User: What is the target, and where does the binder sit?

Expert: It is a SnoaL-like protein from Pseudonocardia. The site is mostly a face of strands, bordered by helices and loops. All structures and outcomes here are computed predictions, not laboratory measurements.

User: The target sequence is: MTTLREHPNAVLVRERFAALNAGDVAPFYDAVREDFHNVNDIGAGPWHENHGRDAFFGFFADFAGLFDDEPFGQEVLDVLGWDDRVLTIVRETGVAQGQRFDNRALYVLGVDPDGRYTSLYTTDMDQETIRRFWAGVALPASAPAWDGAAVV

The starting minibinder, 90 residues long, is: MDELIEELFEYLMRQLDTALEFVDESGDDESDDEREELEELKRELERIEEEAMDGDPDDDEILEWLLVFILRLMPFRSRHRVFRYAFRRR

Predicted complex (target, then binder):
């Protein structure tokens, strides 16, 4: 009976994405451990690796803030849960500085025995669109140092 | 088999093929170890795809196999230059 989609960890992630999409980050933020570790693919541009909850949400705020022409959006396509991890498939969209971002991402979220999030590893299916996006977007001063060769 | 699942197989295979092309162009001693690891990952992905076609599993089983495979990629993406450099050669 119970599918991966009905696993409690999957249900919680789906609910927390729904809250985030309605403008409420607190359910996600409160669930993330202070020692959180995030590693990203090329979709995150220069934010390849973020240590700690505050660094991660700082990255997310700066990244989402790039999207001035169409807000950054995350449409959940599927969520699969296990006791110690959640796979979320997300369509990421937005427009920054006239450049369209449209990517399907896989988010692999680590979960501890208390249900708090330990890590997020992302990978990006629509690489060519992402390369075009980052080629045309000016980064904020707060962005990490970035060798654009990793994107090109 | 679900269209998304088919696209995931195509995406993952493309990533491994691109990384192998980068490693072949590099030609240094570290490249030989990376090539062997990437070829092993590619063989595993091919085995998963073959089982998905031959065994007639449901989509949830296939997604679980792909999650396990993606988790094996995580050390490479955080430690190995090859995935970062595979996207430099444009």
């Amino acid at each position: 009976m119970t599918t991966l989609r009905e696993h409690p960890n999957a249900v919680l992630v789906r609910e927390r994405f729904a809250a985030l999409n309605a403008g409420d980050v607190a359910p996600f933020y409160d669930a993330v451990r202070e020692d959180f570790h995030n590693v990203n693919d090329i979709g995150a541009g220069p934010w390849h690796e973020n240590h700690g909850r505050d660094a991660f949400f700082g990255f997310f705020a700066d990244f989402a803030g790039l999207f001035d022409d169409e807000p950054f959006g995350q449409e959940v396509l599927d969520v699969l849960g296990w006791d110690d991890r959640v796979l979320t498939i997300v369509r990421e969209t937005g427009v920054a500085q006239g450049q369209r971002f449209d990517n399907r991402a896989l988010y692999v979220l680590g979960v501890d025995p208390d249900g708090r999030y330990t890590s997020l590893y992302t990978t990006d299916m629509d690489q060519e669109t992402i390369r075009r996006f980052w080629a045309g977007v000016a980064l904020p001063a707060s962005a990490p140092a970035w060798d654009g060769a990793a994107v090109v | 088999m679900d269209e998304l699942i088919e696209e995931l197989f195509e995406y993952l295979m493309r990533q491994l093929d691109t990384a192998l092309e980068f490693v072949d162009e590099s030609g240094d001693d570290e490249s030989d170890d990376e090539r062997e690891e990437l070829e092993e990952l590619k063989r595993e992905l091919e085995r998963i795809e073959e089982e998905a076609m031959d065994g007639d599993p449901d989509d949830d089983e296939i997604l679980e196999w792909l999650l396990v495979f993606i988790l094996r990629l995580m050390p490479f993406r955080s430690r190995h230059r090859v995935f970062r450099y595979a996207f430099r050669r444009r």

How do they meet?

Expert: The binder's first and third helices cover the target's Leu80, Trp82, Leu106, Tyr121 and Met125, with salt bridges around them and a tail lying alongside. Each mutant changes the binder and is compared with the parent, the best design so far.

User: Are glutamine 15 to leucine, leucine 73 to phenylalanine and arginine 88 to lysine together harmful or helpful?

Expert: Neither, in the prediction, so the parent stays. The old side chains only graze the target, and their replacements find no lasting contact.

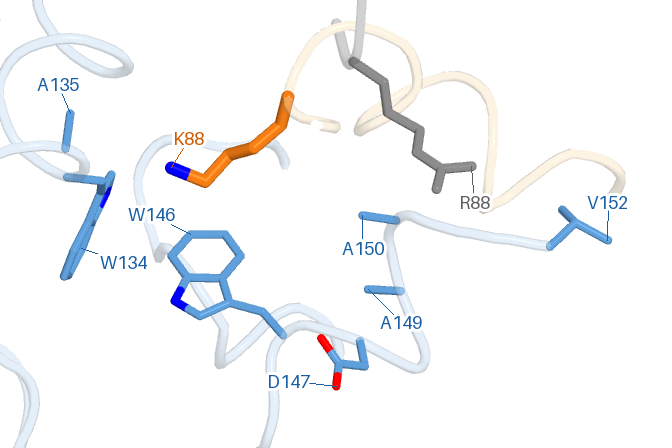
Arginine 88 to lysine near the target's Trp146, Asp147 and Ala149, with the old side chain gray, the new one orange and target residues blue. Here and below, any dashes link polar atoms that lie close in one sampled model; only those that persist from model to model count as bonds in the text.

User: Is valine 82 to phenylalanine worth pursuing?

Expert: Yes, it is predicted to bind better and becomes the parent. Neither side chain holds the target, but neighboring binder residues gain contacts: Phe83 with His48, Arg84 with Asp147, and Ala86's backbone with Arg131. The benefit may come indirectly, through the tail's arrangement.

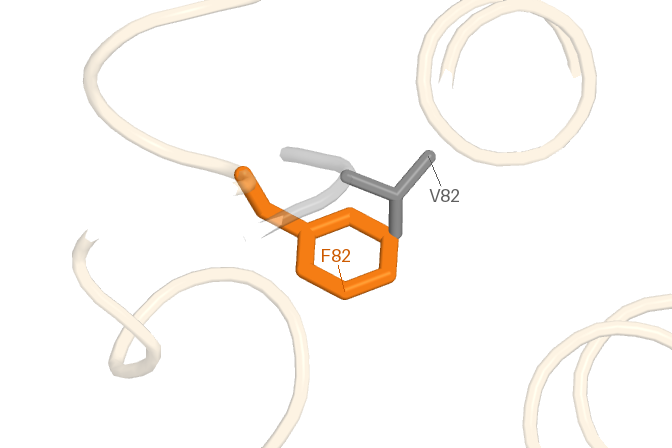
Valine 82 to phenylalanine, with no target residue close enough to draw.

User: How does methionine 74 to isoleucine, with phenylalanine 83 to methionine and phenylalanine 87 to glutamine, rank?

Expert: Below the parent in predicted binding. The binder shifts, and position 74 still meets the target's Tyr121. Both lost rings had packed against the target's Ile42 and Trp146, among others, while their replacements hold nothing, which plausibly explains the drop.

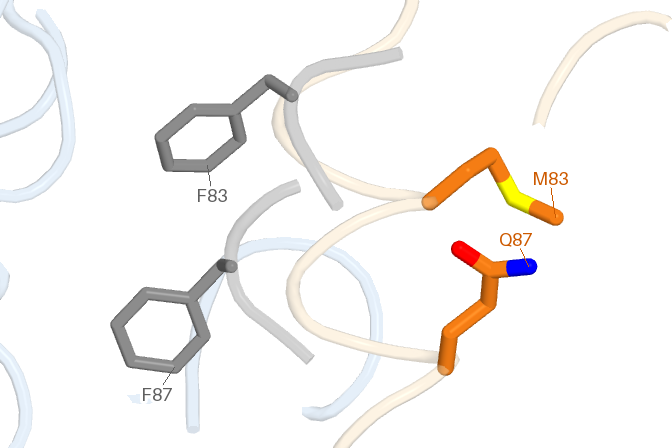
Phenylalanine 87 to glutamine and phenylalanine 83 to methionine, with the old binder overlaid on the new pose and no target residue within drawing range.

User: Should tyrosine 11 to tryptophan, glutamate 64 to serine and valine 68 to aspartate enhance or reduce affinity?

Expert: They are expected to enhance it, and all three carry forward. In a shifted pose, Trp11 keeps the tyrosine's packing on the target's Leu106 and Met125 but loses its hydrogen bonds. Ser64 adds a hydrogen bond to the target's Trp82, and Asp68 pairs with the target's Arg85, which valine could not do. No single mutation can be credited.

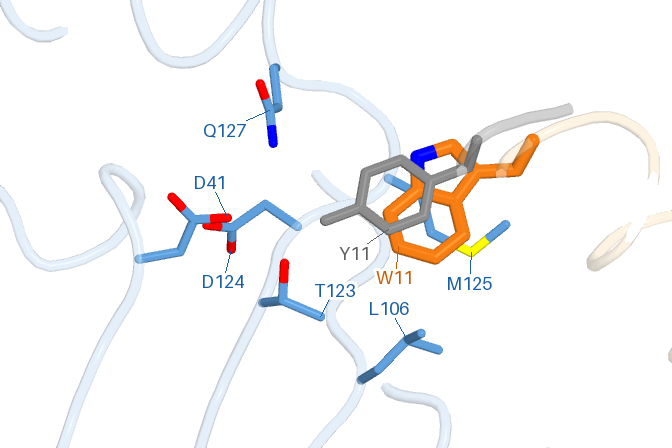
Tyrosine 11 to tryptophan beside the target's Leu106, Thr123, Asp124 and Met125.

User: Do aspartate 60 to serine, phenylalanine 87 to arginine and arginine 90 to glutamine help or harm?

Expert: They are predicted to harm. The pose moves, and Ser60 lacks the aspartate's hydrogen bond to the backbone of the target's Leu4. Arg87 rests on the target's Ala149 and Ala150, leaving the larger hydrophobic patch of Ile42, Trp134 and Trp146. Either loss could matter.

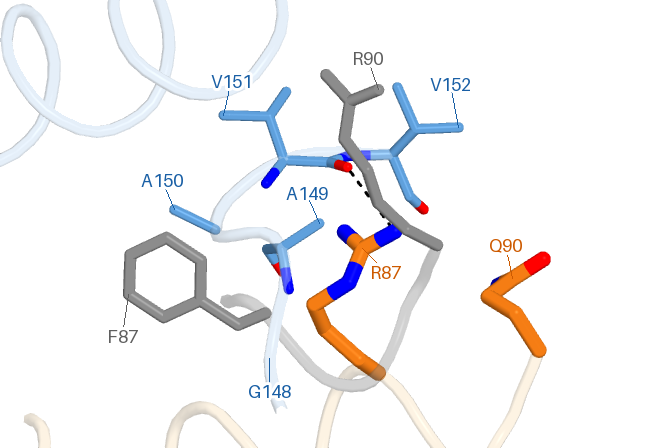
Phenylalanine 87 to arginine and arginine 90 to glutamine near the target's Ala149 and Ala150, with the old binder overlaid on the new pose.

User: Is arginine 77 to lysine worth taking further?

Expert: Not for binding, which is predicted to be unchanged. Lysine keeps both the salt bridge to the target's Asp41 and the hydrogen bond to Thr123, so either positive side chain seems to serve.

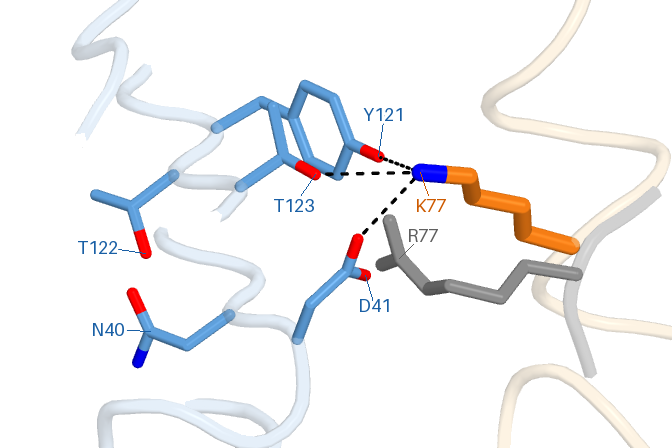
Arginine 77 to lysine beside the target's Asp41 and Thr123.

User: Where do glutamate 7 to tryptophan, leucine 8 to phenylalanine and tyrosine 85 to asparagine place the design?

Expert: Below the parent, by prediction. Trp7 trades a salt bridge with the target's Arg104 for packing on Met125. Phe8 reaches the target's Leu87 as well as Leu106, while position 85 loses a faint contact. The added bulk may not repay the lost charge pair.

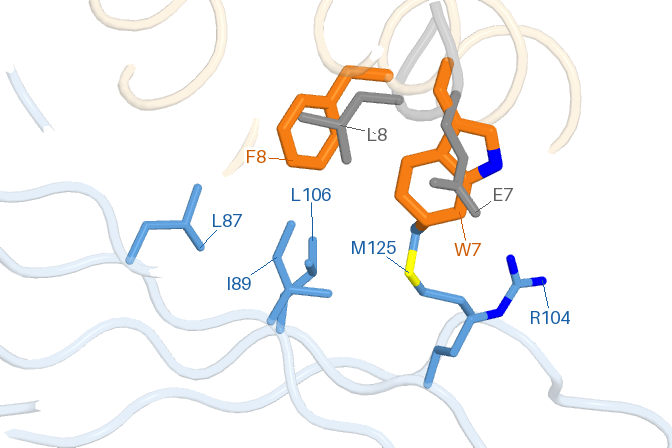
Glutamate 7 to tryptophan and leucine 8 to phenylalanine near the target's Leu87, Arg104, Leu106 and Met125.

User: What would aspartate 60 to tyrosine, arginine 77 to tyrosine and arginine 89 to glutamine do to affinity?

Expert: They are expected to reduce it. The binder shifts, and both tyrosines pack against the target. However, Tyr60 gives up the hydrogen bond to the target's Leu4, and uncharged Tyr77 cannot form the salt bridge with Asp41. Those polar losses are plausible causes.

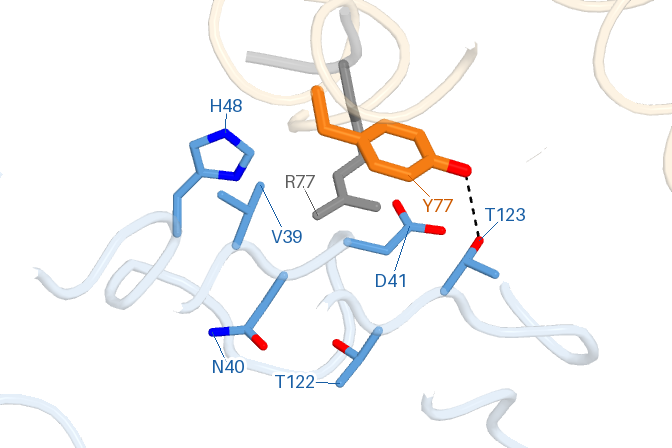
Arginine 77 to tyrosine near the target's Asp41 and Thr123, with the old binder overlaid on the new pose.

User: Are aspartate 60 to threonine, leucine 67 to methionine and arginine 84 to lysine helpful or harmful?

Expert: Very harmful, the predictions say. Met67 keeps the leucine's partners, but Thr60 moves from the target's Leu4 to Leu80, and Lys84 loses the salt bridge to Asp147. In the altered pose, the binder's Ser64 also loses its hydrogen bond, so the damage may be spread out.

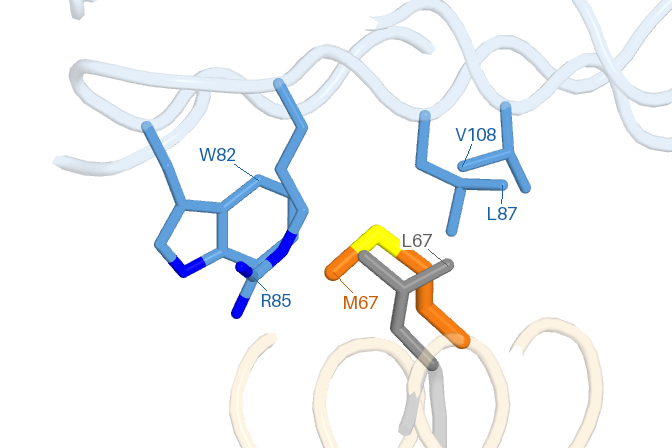
Leucine 67 to methionine among the target's Trp82, Arg85, Leu87 and Val108.

User: Is a mutant with glutamate 7 to tyrosine, aspartate 60 to serine and arginine 88 to histidine worth pursuing?

Expert: No, it is predicted to bind far worse. Tyr7 leaves the target's Arg104 for Thr123 and Asp124, Ser60 loses the hydrogen bond to Leu4, and His88 only brushes the target. As the pose shifts, the binder's Asp2 and Arg77 lose their salt bridges too.

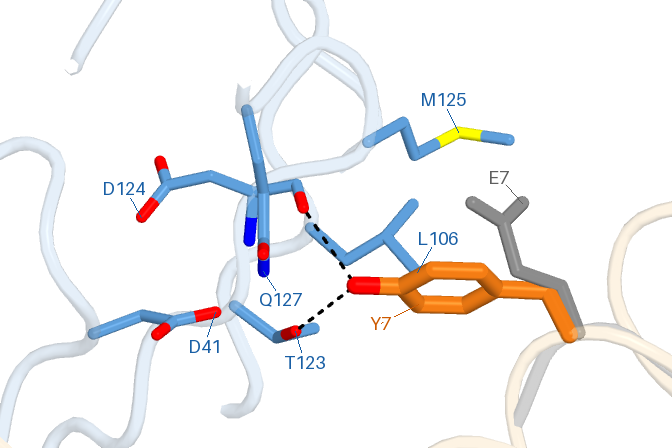
Glutamate 7 to tyrosine near the target's Thr123, Asp124 and Met125, with the old binder overlaid on the new pose.

User: How should glutamine 15 to histidine, methionine 74 to isoleucine and proline 75 to isoleucine be ranked?

Expert: Above the parent in predicted binding, so this becomes the new parent. The binder resettles, with His15 still marginal. Ile74 adds the target's Thr122 to its contacts with Tyr121 and Thr123, and Ile75 packs on Tyr121, which proline did not. Removing proline may also steady the helix, though the contributions cannot be separated.

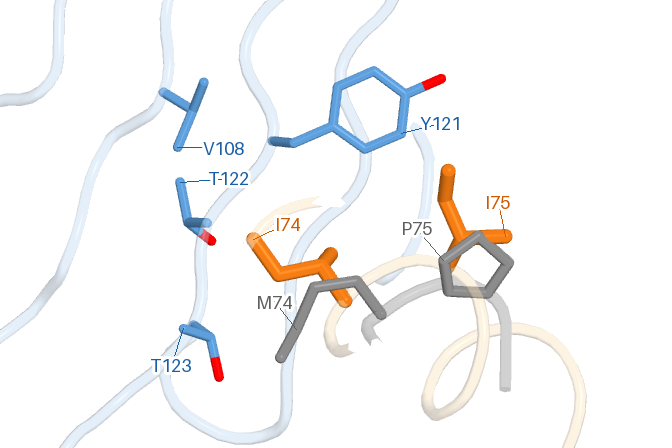
Methionine 74 to isoleucine and proline 75 to isoleucine near the target's Tyr121, Thr122 and Thr123.

User: Would glutamate 7 to tyrosine, arginine 81 to lysine and phenylalanine 82 to arginine raise or lower affinity?

Expert: Neither is expected, and the parent stays. This time Tyr7 remains with the target's Arg104, replacing the salt bridge with a hydrogen bond and packing. Lys81 gains a salt bridge to the target's Asp147, and Arg82 stays clear. Keeping Arg104 engaged may matter more than the charge itself.

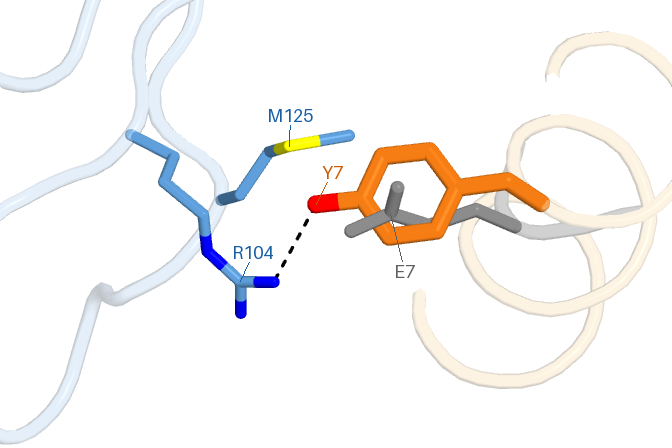
Glutamate 7 to tyrosine beside the target's Arg104 and Met125.

User: On this parent, does arginine 77 to lysine help or harm?

Expert: It is predicted to be roughly neutral. Lysine keeps the salt bridge to the target's Asp41. It loses a hydrogen bond to Gln127 but also avoids the nearby positive charge of Arg131, and these may offset each other.

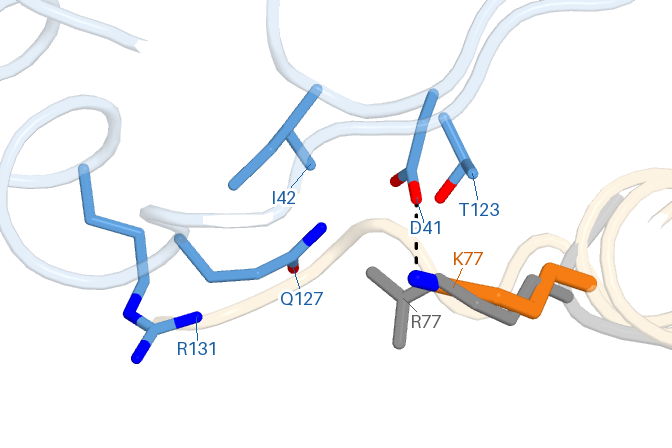
Arginine 77 to lysine near the target's Asp41, Gln127 and Arg131.

User: Are serine 78 to asparagine, phenylalanine 87 to aspartate and arginine 89 to lysine worth keeping?

Expert: Not for binding, as the prediction hardly moves. Asn78 settles against the target's Val39, while Asp87 loses the contact with Trp134. Phe87 touches less of the target in this parent, which may be why it is now replaceable.

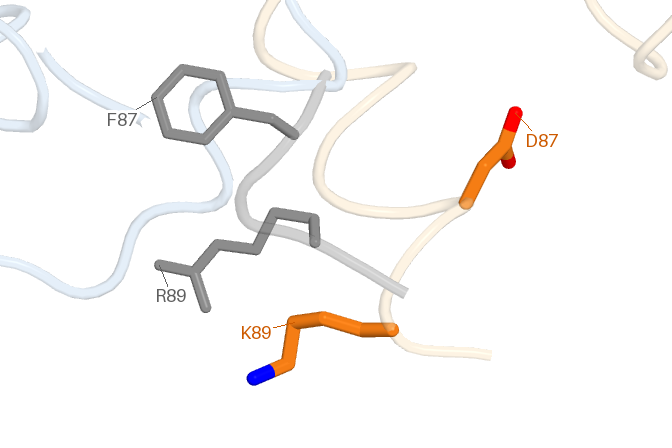
Phenylalanine 87 to aspartate and arginine 89 to lysine, with the old binder overlaid on the new pose and no target residue near enough to draw.

User: Where does arginine 81 to valine, with phenylalanine 87 to lysine and arginine 90 to glutamine, rank?

Expert: Level with the parent in predicted binding. Position 87 again lets go of the target's Trp134, while positions 81 and 90 have little or no contact either way.

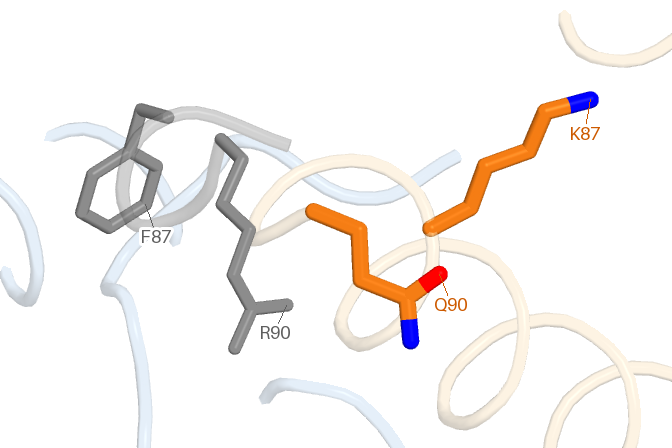
Phenylalanine 87 to lysine and arginine 90 to glutamine, with the old binder overlaid on the new pose and no target residue in range.

User: Is leucine 67 to alanine expected to enhance or reduce affinity?

Expert: It is expected to do neither, so leucine stays. Alanine keeps touching the target's Trp82 but no longer reaches Arg85, Leu87 or Val108. The contacts do not explain why this costs so little.

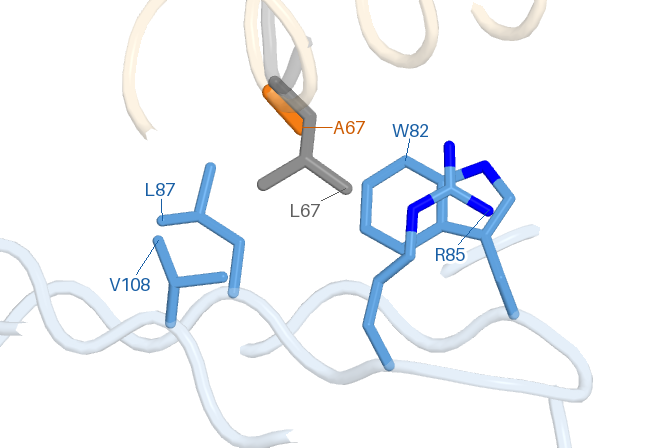
Leucine 67 to alanine beside the target's Trp82, Arg85, Leu87 and Val108.

User: Is tyrosine 85 to isoleucine harmful or helpful?

Expert: Neither, as modelled. Isoleucine packs on the target's Ile42, Arg131 and Trp134, where tyrosine only skimmed the surface. The extra contact brings no clear predicted gain, and the parent stays.

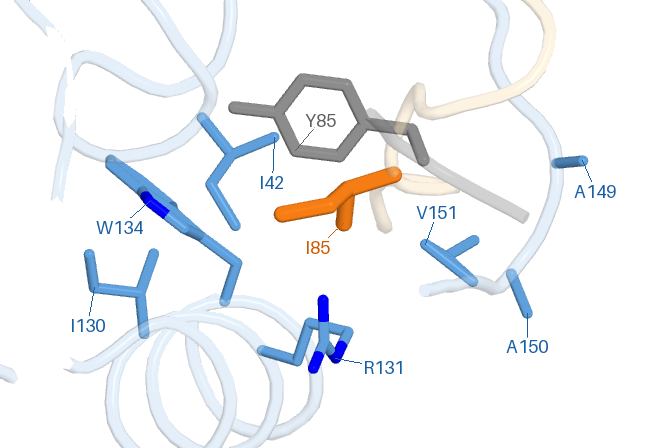
Tyrosine 85 to isoleucine near the target's Ile42, Arg131 and Trp134.

User: Does phenylalanine 83 to methionine merit pursuing?

Expert: Not for binding, which is computed to be about the same. In this parent, either side chain makes only glancing contact around the target's Ile42.

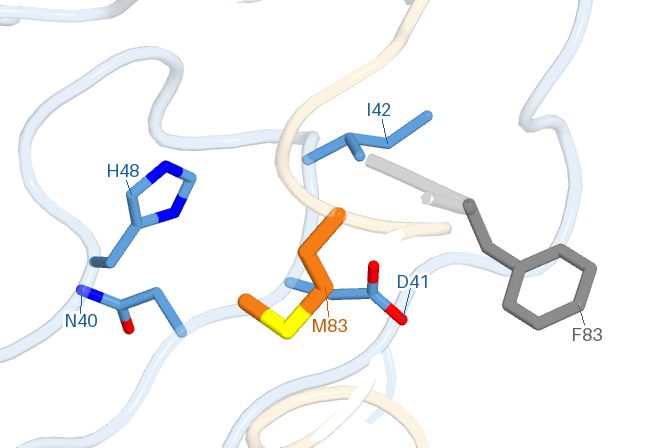
Phenylalanine 83 to methionine near the target's Asp41, Ile42 and His48, with the old binder overlaid on the new pose.

User: Which design is best overall?

Expert: The current parent, carrying Trp11, His15, Ser64, Asp68, Ile74, Ile75 and Phe82. It is predicted to bind far better than the start, with a confidently modelled interface.

Its sequence is: MDELIEELFEWLMRHLDTALEFVDESGDDESDDEREELEELKRELERIEEEAMDGDPDDDEILSWLLDFILRLIIFRSRHRFFRYAFRRR

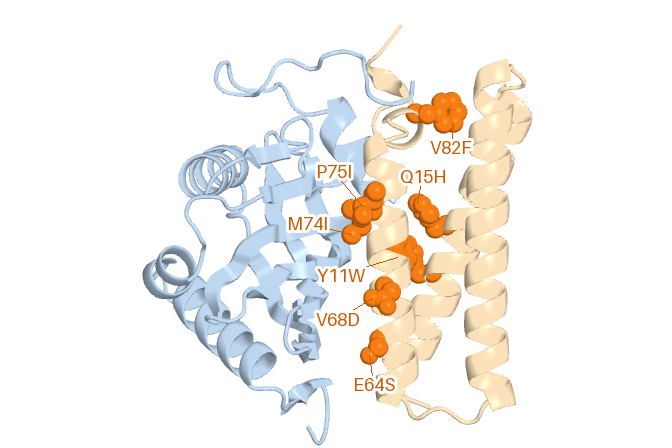
The final complex, with the target pale blue, the binder pale orange and side chains that differ from the start as orange spheres.

User: What does this target want from a binder?

Expert: The predictions favor hydrophobic helix faces over its strands: the binder's Leu4 and Leu63 on the target's Leu80, Leu8 and Trp11 on Leu106, and Leu71, Ile74 and Ile75 around Tyr121. Position 67 tolerates alanine.

Around that core, they favor polar partners: the binder's Asp2 for the target's Arg5, Glu7 for Arg104, Ser64 for Trp82, Asp68 for Arg85, and arginine or lysine at 77 for Asp41. Several of these residues arrive in groups, so their individual worth is uncertain.

The predictions discourage replacing the binder's Asp60, since every such mutant fares worse, though always alongside other mutations. They also discourage leaving the target's Arg104 or Asp41 without a polar partner. The tail's aromatic residues appear to matter where they pack extensively, but once the helices sit as in the final design, tail changes make little predicted difference.